# Fitting an antibody Fv to a YCII-related domain

This site asks a binder to cover alanine-rich helical surface and a tryptophan while accommodating the glutamates and arginines around them. Burying nonpolar atoms is generally favorable, but taking polar groups out of water has a cost. The target is a YCII-related domain-containing protein from Actinomycetes.

Target sequence: MEFALLVFGQETDWDRMTPQEREERFTANRAYGRAMTEAGVRIVYGARLARPACAEHEERAGEGVREVGGLWIIDVPSEEEALSWARAMPLSDSGRVEVRRCDGPPRDRESARPPA

Starting Fv: VH: QVQLQQSDAELVKPGASVKISCKASGYTDDFRTFHWVKQKPEQGLEWIGYIAPEFDKKKYNEKFKGKATLTADKSSSTAYMQLNSLTSEDSAVYFCKMSSHFYWGQGTTLTVSS VL: DIVMTQSQKFMSTSLGNRVSVTCKASQNIYNYLAWFQQKPGQSPKTLIYSASNRFSGVPDRFTGSGSGTDFTLTINNVQSEDLAEYFCQQNYYSTATFGGGTKLEIK

The predicted pose of the binder on its target:
């Protein structure tokens, strides 16, 4: 089953980070993805998302608005396993993750590769 | 080159507990997942579980829940497996395996004898 | 649980021959399959990961193929040191399971 792990609450913090702090976050995200792969989780997709371009988000940016700043799509046997990985995710103090089952047929796996 | 060094063979009585260690050396990554495998000569290989210490993430084969407890010491790059309430069915060779590049420890022989 | 089946428990061959060890999964595991070699009294050694990728230091006479449910380890030009037991393993869904093994004898 495919689950989306939607990462929230990091947009304002990101803009205030030094280059070193941003690199530390990238390193933590790479390590999280590696841990999932080493545990046999199929990562269908993972990305950090840019700031939204919508005018509504511009109005909300100054409030510490919880916008989606990243996602993982993972293939695991159950919602319980997806939630277990979500709880393990390295997050800032303001960050949170939402788990949502992908409602549809699984993606074709030929375009995805496990890490070496 | 990554090396996995396991603790020595154990001879124990039924009902006892044992703690097997697996120390990783020669690796440069801080983020490792350790798997544990049981081998009996006539029953092949069985996966026990894994531990990803950096993320406090564990998973057990349902067959081994309550039998095995996985822990780790991140500072020493050492994984541990405790086996409880030992019986003769627990007599086997136990391997640790670091899933990155599929390295195997040398194995720890456990003999449970009355 | 995903059941891994190696239907041949024993195989016998001669030096220089080509042999194929088969492994079947009870459900789609994509390419999440590894092959291991275990010589008597030794720990397993990785031959193939991700169904078709040779592990570091493995001779090119070992090749892996297949995806989904049907997988093959091919040993070309069999050598005396290839006397061993060969296991497949899936690591899809974090609940790794192993095939029952295939013992290769060399005459």
């Amino acid at each position: 089953m495919e689950f989306a792990l939607l990462v929230f609450g990091q947009e304002t913090d990101w803009d205030r980070m030094t280059p070193q702090e941003r690199e530390e976050r990238f390193t933590a995200n790479r390590a999280y993805g590696r841990a999932m792969t080493e545990a046999g989780v199929r990562i269908v997709y993972g990305a950090r998302l840019a700031r939204p371009a919508c005018a509504e988000h511009e109005e909300r940016a100054g409030e510490g608005v919880r916008e989606v700043g990243g996602l993982w799509i993972i293939d695991v046997p159950s919602e319980e396993e997806a939630l277990s990985w979500a709880r393990a995710m390295p997050l800032s103090d303001s960050g949170r993750v939402e788990v949502r089952r992908c409602d549809g047929p699984p993606r074709d796996r030929e375009s995805a590769r496990p890490p070496a | 080159q990554v090396q996995l060094q396991q603790s020595d063979a154990e001879l124990v009585k039924p009902g006892a507990s044992v703690k097997i260690s697996c120390k990783a050396s020669g690796y440069t990554d801080d983020f490792r997942t350790f798997h544990w495998v049981k081998q009996k000569p006539e029953q092949g290989l069985e996966w026990i579980g894994y531990i990803a210490p950096e993320f406090d993430k564990k998973k057990y084969n349902e067959k081994f829940k309550g039998k095995a407890t996985l822990t780790a010491d991140k500072s020493s790059s050492t994984a541990y497996m405790q086996l409880n309430s030992l019986t003769s069915e627990d007599s086997a060779v136990y391997f640790c395996k670091m899933s990155s590049h599929f390295y195997w420890g040398q194995g720890t022989t456990l003999t449970v004898s009355s | 649980d995903i059941v891994m089946t190696q239907s041949q428990k024993f195989m016998s061959t001669s030096l220089g021959n080509r042999v194929s060890v088969t492994c079947k999964a009870s459900q789609n595991i994509y390419n999440y399959l590894a092959w291991f070699q275990q010589k008597p009294g030794q720990s397993p050694k990785t031959l193939i990961y991700s169904a078709s990728n040779r592990f570091s230091g493995v001779p090119d006479r070992f090749t892996g193929s297949g995806s989904g449910t049907d997988f093959t380890l091919t040993i070309n030009n069999v050598q005396s040191e290839d006397l061993a037991e060969y296991f497949c393993q899936q690591n899809y869904y974090s609940t790794a399971t192993f095939g029952g093994g295939t013992k290769l004898e060399i005459k």

Nothing here is measured: all structures and outcomes are computed predictions. Numbering runs sequentially along each chain, not by an antibody scheme. Each mutant is built on and compared with the incumbent, the best design so far.

## 1. Heavy-chain Phe31Leu and Tyr50Arg

Heavy-chain Phe31 in CDR-H1 grazes target Glu38, and Tyr50 in CDR-H2 rests against target Ala39. Swapping in Phe31Leu and Tyr50Arg is predicted to leave a much weaker binder. The mutant has no reliable pose. A charge beside a methyl group may be costly, but this pair cannot separate the edits.

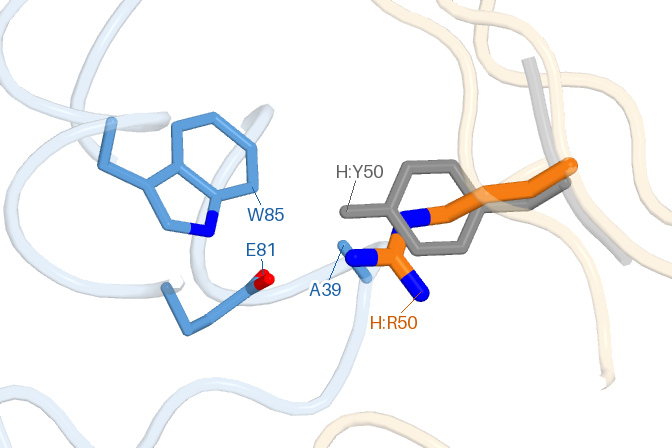
Heavy-chain Tyr50Arg overlaid on the incumbent's pose, with the old side chain gray, the new one orange, and target Ala39, Glu81 and Trp85 blue. The close-ups each come from a single predicted structure, whose polar contacts are dashed; the description keeps to bonds found in a majority of the models.

## 2. Heavy-chain Thr33Glu and light-chain Tyr30Met

Heavy-chain Thr33 in CDR-H1 packs against and hydrogen-bonds to target Glu38, while light-chain Tyr30 in CDR-L1 lies against target Arg42 and Arg109. Relative to the incumbent, Thr33Glu with Tyr30Met makes a far poorer predicted binder. Its placement is uncertain. Repulsion between glutamates is plausible, though neither edit is tested alone.

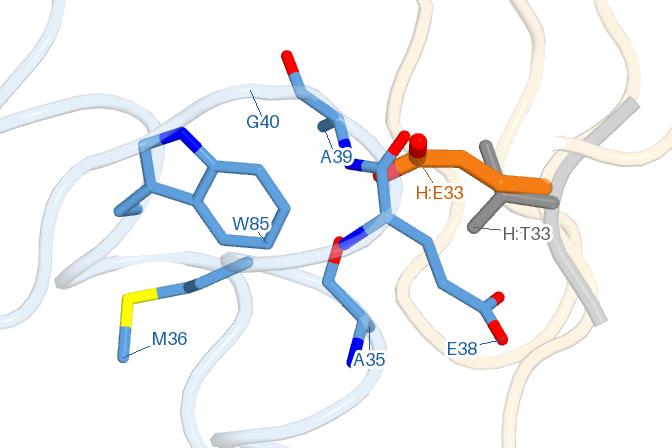
Heavy-chain Thr33Glu overlaid on the incumbent's pose near target Ala35, Glu38 and Ala39.

## 3. Light-chain Tyr49Asn

Light-chain Tyr49 is a framework residue with no persistent target contact. Tyr49Asn leaves predicted affinity about as it is, and the incumbent stays. Asparagine makes no steady contact either, which probably explains the tolerance, although heavy-chain Ser100 gains a hydrogen bond to target Glu38.

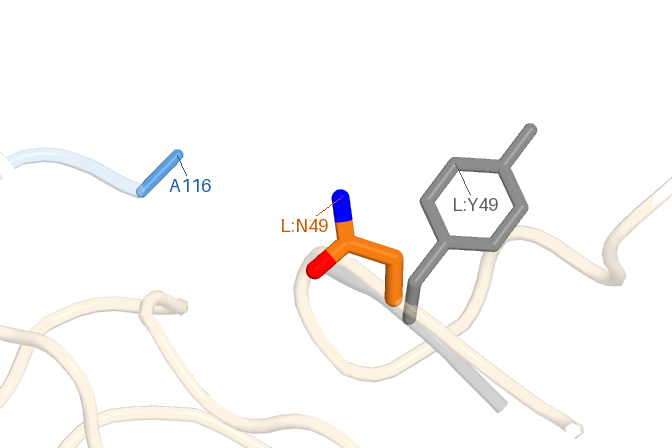
Light-chain Tyr49Asn with target Ala116.

## 4. Heavy-chain Tyr50Asn and light-chain Tyr93Ile

Heavy-chain Tyr50 covers target Ala39. Light-chain Tyr93 in CDR-L3 lies along target Asp75, Val76 and Pro77 and hydrogen-bonds to the target's Met1 backbone. The Tyr50Asn and Tyr93Ile mutant is expected to bind far less tightly than the incumbent. No dependable pose emerges, perhaps because two broad rings are lost at once.

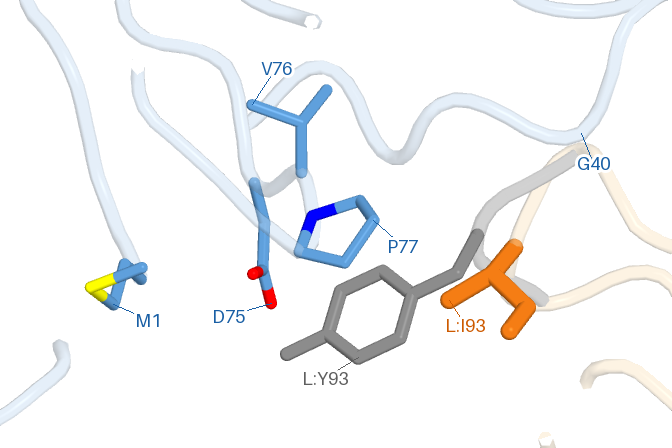
Light-chain Tyr93Ile overlaid on the incumbent's pose near target Met1, Asp75, Val76 and Pro77.

## 5. Light-chain Tyr30Gly

Light-chain Tyr30 leans on target Arg42 and Arg109. The Tyr30Gly substitution is roughly neutral for predicted affinity and is not kept. Glycine loses both contacts, while heavy-chain Thr33 and His35 gain packing on target Ala39, and heavy-chain Tyr50 on target Trp85. The ring seems dispensable, which casts suspicion on heavy-chain Thr33Glu in mutant 2.

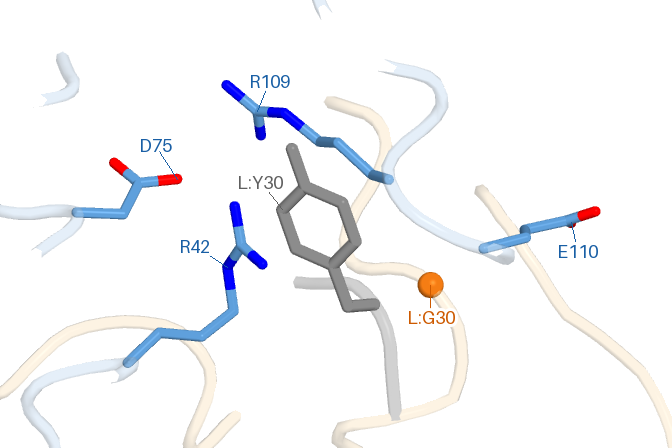
Light-chain Tyr30Gly with target Arg42 and Arg109.

## 6. Light-chain Tyr93Ile

Light-chain Tyr93 spans target Asp75 to Pro77 and bonds to the target's Met1 backbone. Swapping in Tyr93Ile alone gives a weaker predicted binder, without a trustworthy pose. Isoleucine offers neither a flat ring nor a hydroxyl, and either could matter here.

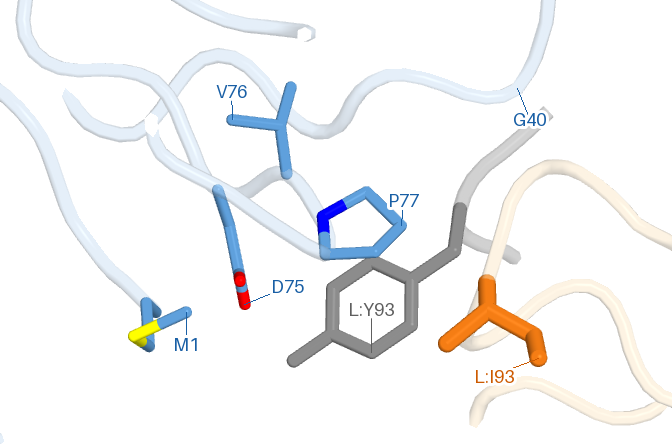
Light-chain Tyr93Ile with target Met1, Asp75, Val76 and Pro77.

## 7. Heavy-chain Ser99Gly and Phe102Tyr

In CDR-H3, heavy-chain Ser99 sits against target Glu38, while Phe102 has no lasting target contact. Together, Ser99Gly and Phe102Tyr make a better predicted binder, which becomes the incumbent. Glycine only brushes target Glu38 and the tyrosine makes no steady contact. The contacts do not explain the gain, and neither edit can be credited alone.

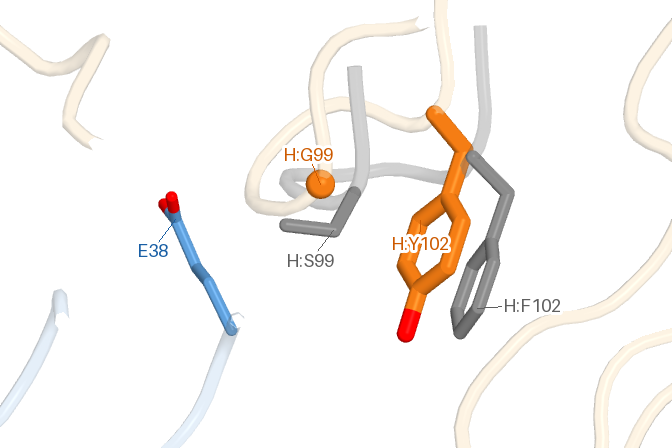
Heavy-chain Ser99Gly and Phe102Tyr with target Glu38.

## 8. Heavy-chain Ala52Arg and Ser100Ile

Heavy-chain Ala52 in CDR-H2 just reaches target Ala35, and Ser100 in CDR-H3 now touches and hydrogen-bonds to target Glu38. Ala52Arg with Ser100Ile sharply weakens predicted affinity. The pose is unresolved. Both edits add bulk, so crowding at either position is possible.

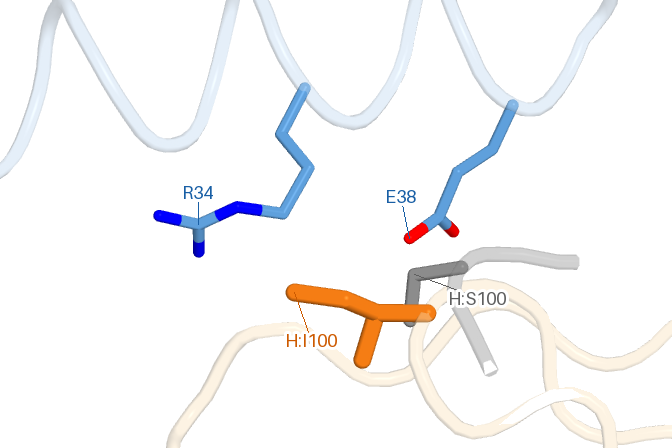
Heavy-chain Ser100Ile overlaid on the incumbent's pose near target Arg34 and Glu38.

## 9. Heavy-chain Tyr50Arg

Heavy-chain Tyr50 now packs against both target Ala39 and Trp85. The Tyr50Arg mutant is expected to bind much less tightly than the incumbent, and it finds no convincing pose. A flexible cation is probably a poor replacement for a ring on this nonpolar patch. This edit could by itself account for mutant 1.

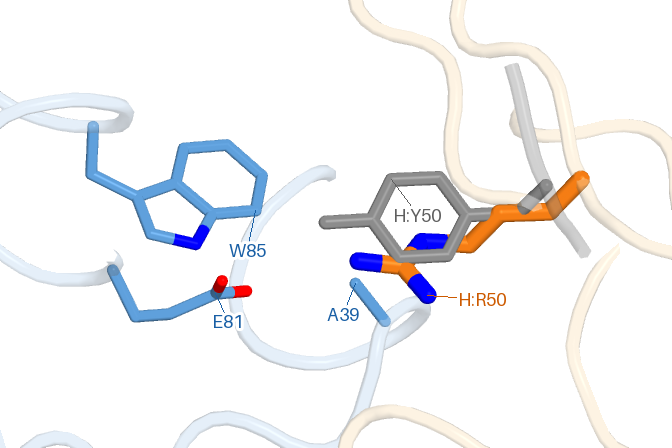
Heavy-chain Tyr50Arg with target Ala39, Glu81 and Trp85.

## 10. Heavy-chain Phe55Tyr

Heavy-chain Phe55 in CDR-H2 nestles among target Ala31, Tyr32, Ala35 and Pro90. The Phe55Tyr substitution reduces predicted affinity. Tyrosine hydrogen-bonds to the backbone of target Ala31 and Tyr32 but packs only against target Tyr32 and Ala35. Light-chain Tyr32 also gains a bond to the target's Val41 backbone. The new bonds may not repay the cost of fitting a hydroxyl into a snug, nonpolar site.

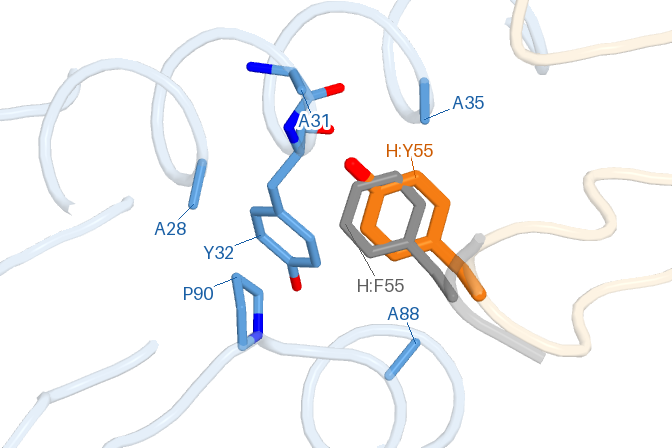
Heavy-chain Phe55Tyr with target Ala31, Tyr32, Ala35 and Pro90.

## 11. Heavy-chain Phe31Asp

Heavy-chain Phe31 has no stable target contact in this incumbent. Swapping in Phe31Asp leaves an about equally good predicted binder, so the incumbent stands. Aspartate skims target Arg34, and heavy-chain Arg32 gains a salt bridge to target Glu38. The position is probably exposed enough to accept a charge.

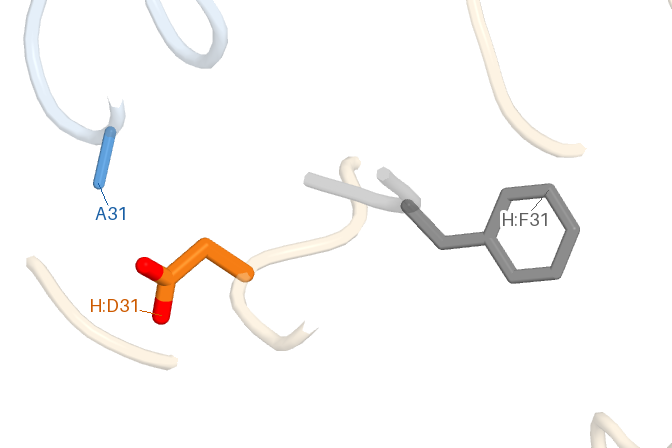
Heavy-chain Phe31Asp near target Ala31, with the incumbent overlaid on the mutant's pose.

## 12. Heavy-chain Ser100Asp

Heavy-chain Ser100 touches and hydrogen-bonds to target Glu38. Relative to the incumbent, Ser100Asp makes a roughly equivalent predicted binder and is not kept. Aspartate brings a like charge close to target Glu38, while heavy-chain Arg32 gains a salt bridge to that glutamate. The effects may cancel, and the serine's bond appears inessential.

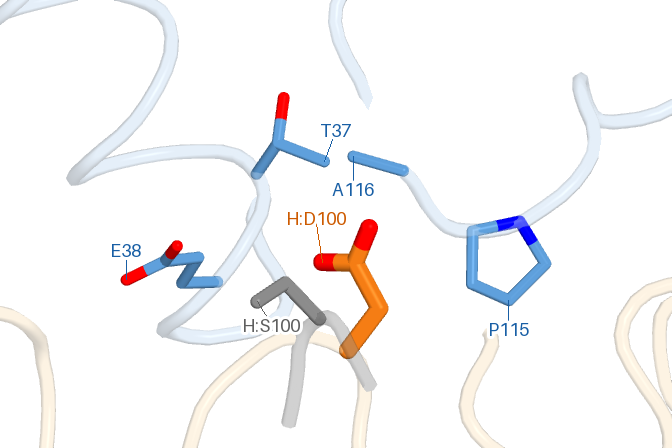
Heavy-chain Ser100Asp near target Thr37 and Glu38, with the incumbent overlaid on the mutant's pose.

## 13. Heavy-chain Tyr50Thr

Heavy-chain Tyr50 bridges target Ala39 and Trp85. Tyr50Thr greatly weakens predicted affinity. Threonine holds no steady contact, and the salt bridge from heavy-chain Lys57 to target Glu81 disappears, although heavy-chain Phe31 gains packing on target Ala31. With long arginine and short threonine both disfavored, the broad ring is probably what this patch needs.

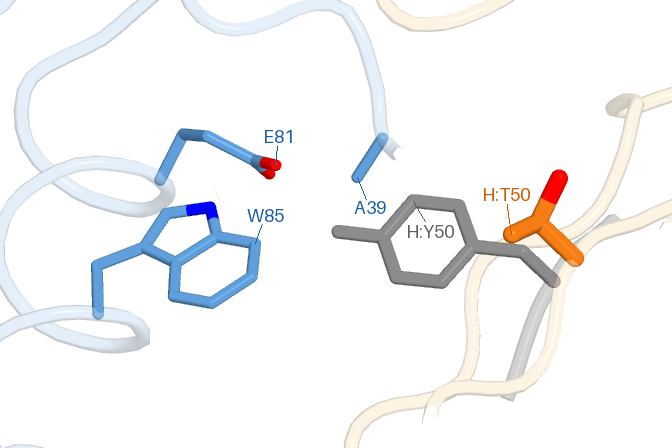
Heavy-chain Tyr50Thr with target Ala39, Glu81 and Trp85.

## 14. Heavy-chain Lys57Val

Heavy-chain Lys57 in CDR-H2 forms a salt bridge with target Glu81, hydrogen-bonds to target Ser84, and packs against both that serine and target Trp85. The Lys57Val mutant is expected to bind more tightly, and it becomes the incumbent.

Valine keeps only the tryptophan contact. Heavy-chain Thr33 trades its side-chain bond to target Glu38 for one to the target's Ala35 backbone, and joins heavy-chain His35 against target Ala39. Heavy-chain Phe55 leaves target Pro90, and light-chain Tyr30 loses a bond to target Arg42. A compact nonpolar group may suit the indole better than a flexible charge, letting the helices seat differently.

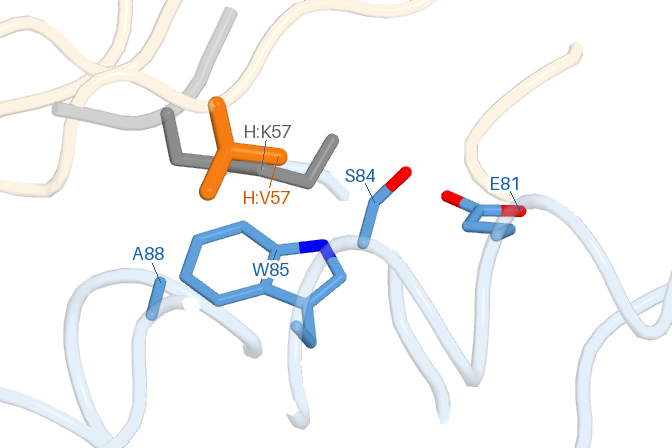
Heavy-chain Lys57Val with target Glu81, Ser84 and Trp85.

## 15. Heavy-chain Phe55Trp and light-chain Tyr93Phe

Heavy-chain Phe55 now contacts target Ala31, Tyr32, Ala35 and Trp85. Light-chain Tyr93 lies along target Asp75 to Pro77 and hydrogen-bonds to the aspartate. Combining Phe55Trp and Tyr93Phe greatly reduces predicted affinity, and no credible pose remains. An oversized ring, a missing hydroxyl or both could be responsible.

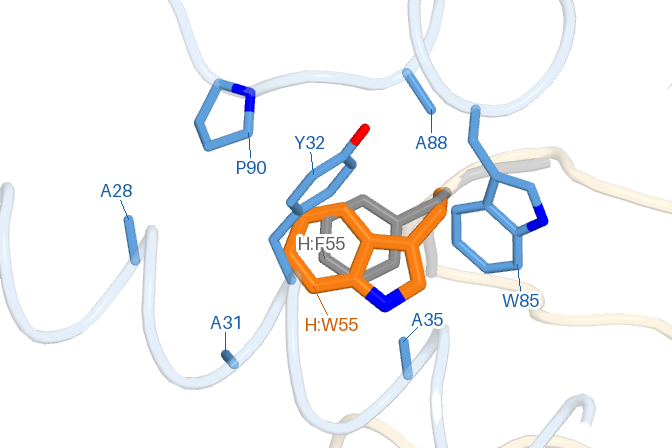
Heavy-chain Phe55Trp with target Ala31, Tyr32, Ala35 and Trp85.

## 16. Heavy-chain Phe31Trp

Heavy-chain Phe31 makes only glancing contact with target Glu38. Swapping in Phe31Trp leaves a comparable predicted binder, and the incumbent stays. Tryptophan packs against target Ala31 to no clear benefit. As with aspartate, the position seems permissive.

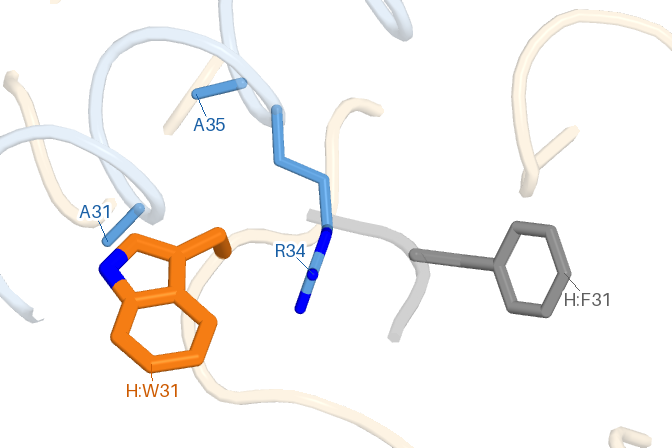
Heavy-chain Phe31Trp near target Ala31, Arg34 and Ala35, with the incumbent overlaid on the mutant's pose.

## 17. Heavy-chain His35Arg

Heavy-chain His35 hydrogen-bonds to the target's Glu38 backbone and touches target Ala39. Relative to the incumbent, His35Arg makes a far poorer predicted binder. Arginine keeps both contacts and adds a bond to the target's Ala39 backbone, so contacts alone do not explain the loss. Burying a larger, charged group may be the cost.

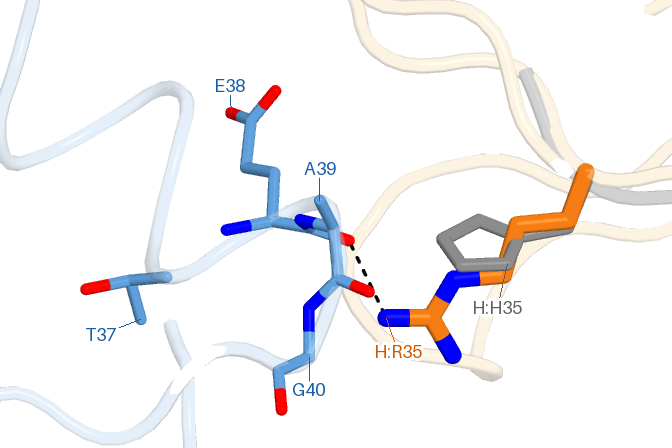
Heavy-chain His35Arg with target Glu38, Ala39 and Gly40.

## 18. Heavy-chain Thr33Val

Heavy-chain Thr33 hydrogen-bonds to the target's Ala35 backbone, bonds through its own backbone to target Glu38, and packs against target Glu38 and Ala39. Thr33Val improves predicted affinity and is carried forward. Valine loses the hydrogen bonds but packs against all three residues, while heavy-chain Phe31 settles onto target Arg34, Ala35 and Glu38. Replacing a hydroxyl with a methyl preserves the shape and probably suits the flanking alanines better.

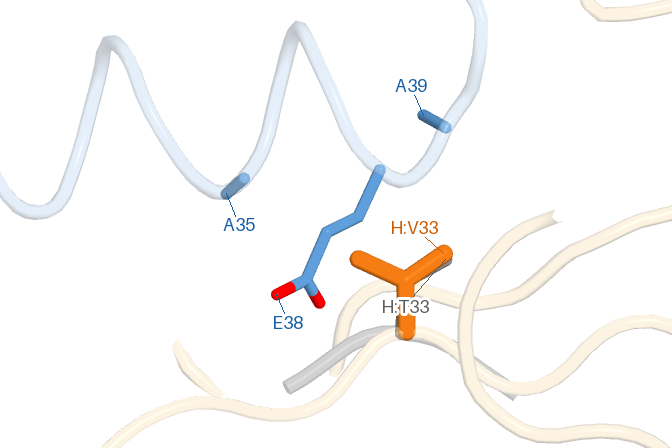
Heavy-chain Thr33Val with target Ala35, Glu38 and Ala39.

## The resulting design

Mutant 18 is the best overall, carrying heavy-chain Thr33Val, Lys57Val, Ser99Gly and Phe102Tyr with an unchanged light chain. Its interface is modelled with confidence, and it is predicted to bind far better than the starting Fv.

Final Fv: VH: QVQLQQSDAELVKPGASVKISCKASGYTDDFRVFHWVKQKPEQGLEWIGYIAPEFDVKKYNEKFKGKATLTADKSSSTAYMQLNSLTSEDSAVYFCKMGSHYYWGQGTTLTVSS VL: DIVMTQSQKFMSTSLGNRVSVTCKASQNIYNYLAWFQQKPGQSPKTLIYSASNRFSGVPDRFTGSGSGTDFTLTINNVQSEDLAEYFCQQNYYSTATFGGGTKLEIK

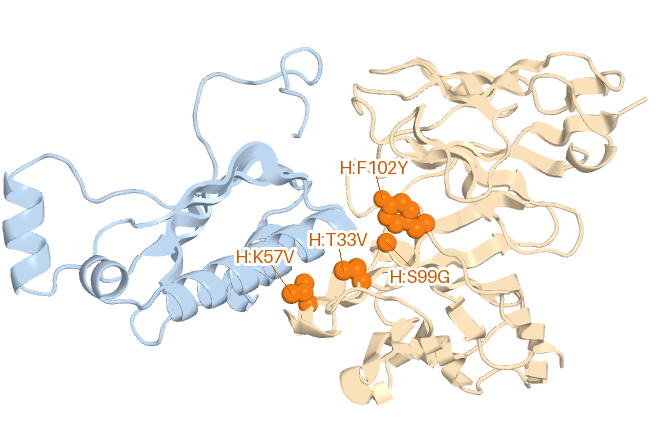
The final complex, with the target pale blue, the binder pale orange, and side chains that differ from the start as orange spheres.

## What this target wants

The predictions favor nonpolar cover over target Ala35, Ala39 and Trp85: tyrosine at heavy-chain 50, phenylalanine at 55, and compact valines at 33 and 57. Histidine at heavy-chain 35 suits the backbone of target Glu38, and tyrosine at light-chain 93 suits target Asp75 to Pro77. Heavy-chain Gly99 and Tyr102 are favored as a pair.

The final model also pairs heavy-chain Asp29, Lys59 and Lys65 with target Arg34, Glu81 and Glu80, respectively, and sets light-chain Tyr92 against target Arg42 and Asp75, though no mutant tests these. Heavy-chain 31 and light-chain 30 and 49 tolerate their single edits, and heavy-chain 100 accepts aspartate.

The predictions disfavor arginine at heavy-chain 35 or 50, shrinking heavy-chain Tyr50, adding a hydroxyl to heavy-chain Phe55, and isoleucine at light-chain 93. On this helical face, they reward well-fitted nonpolar side chains more than extra hydrogen bonds.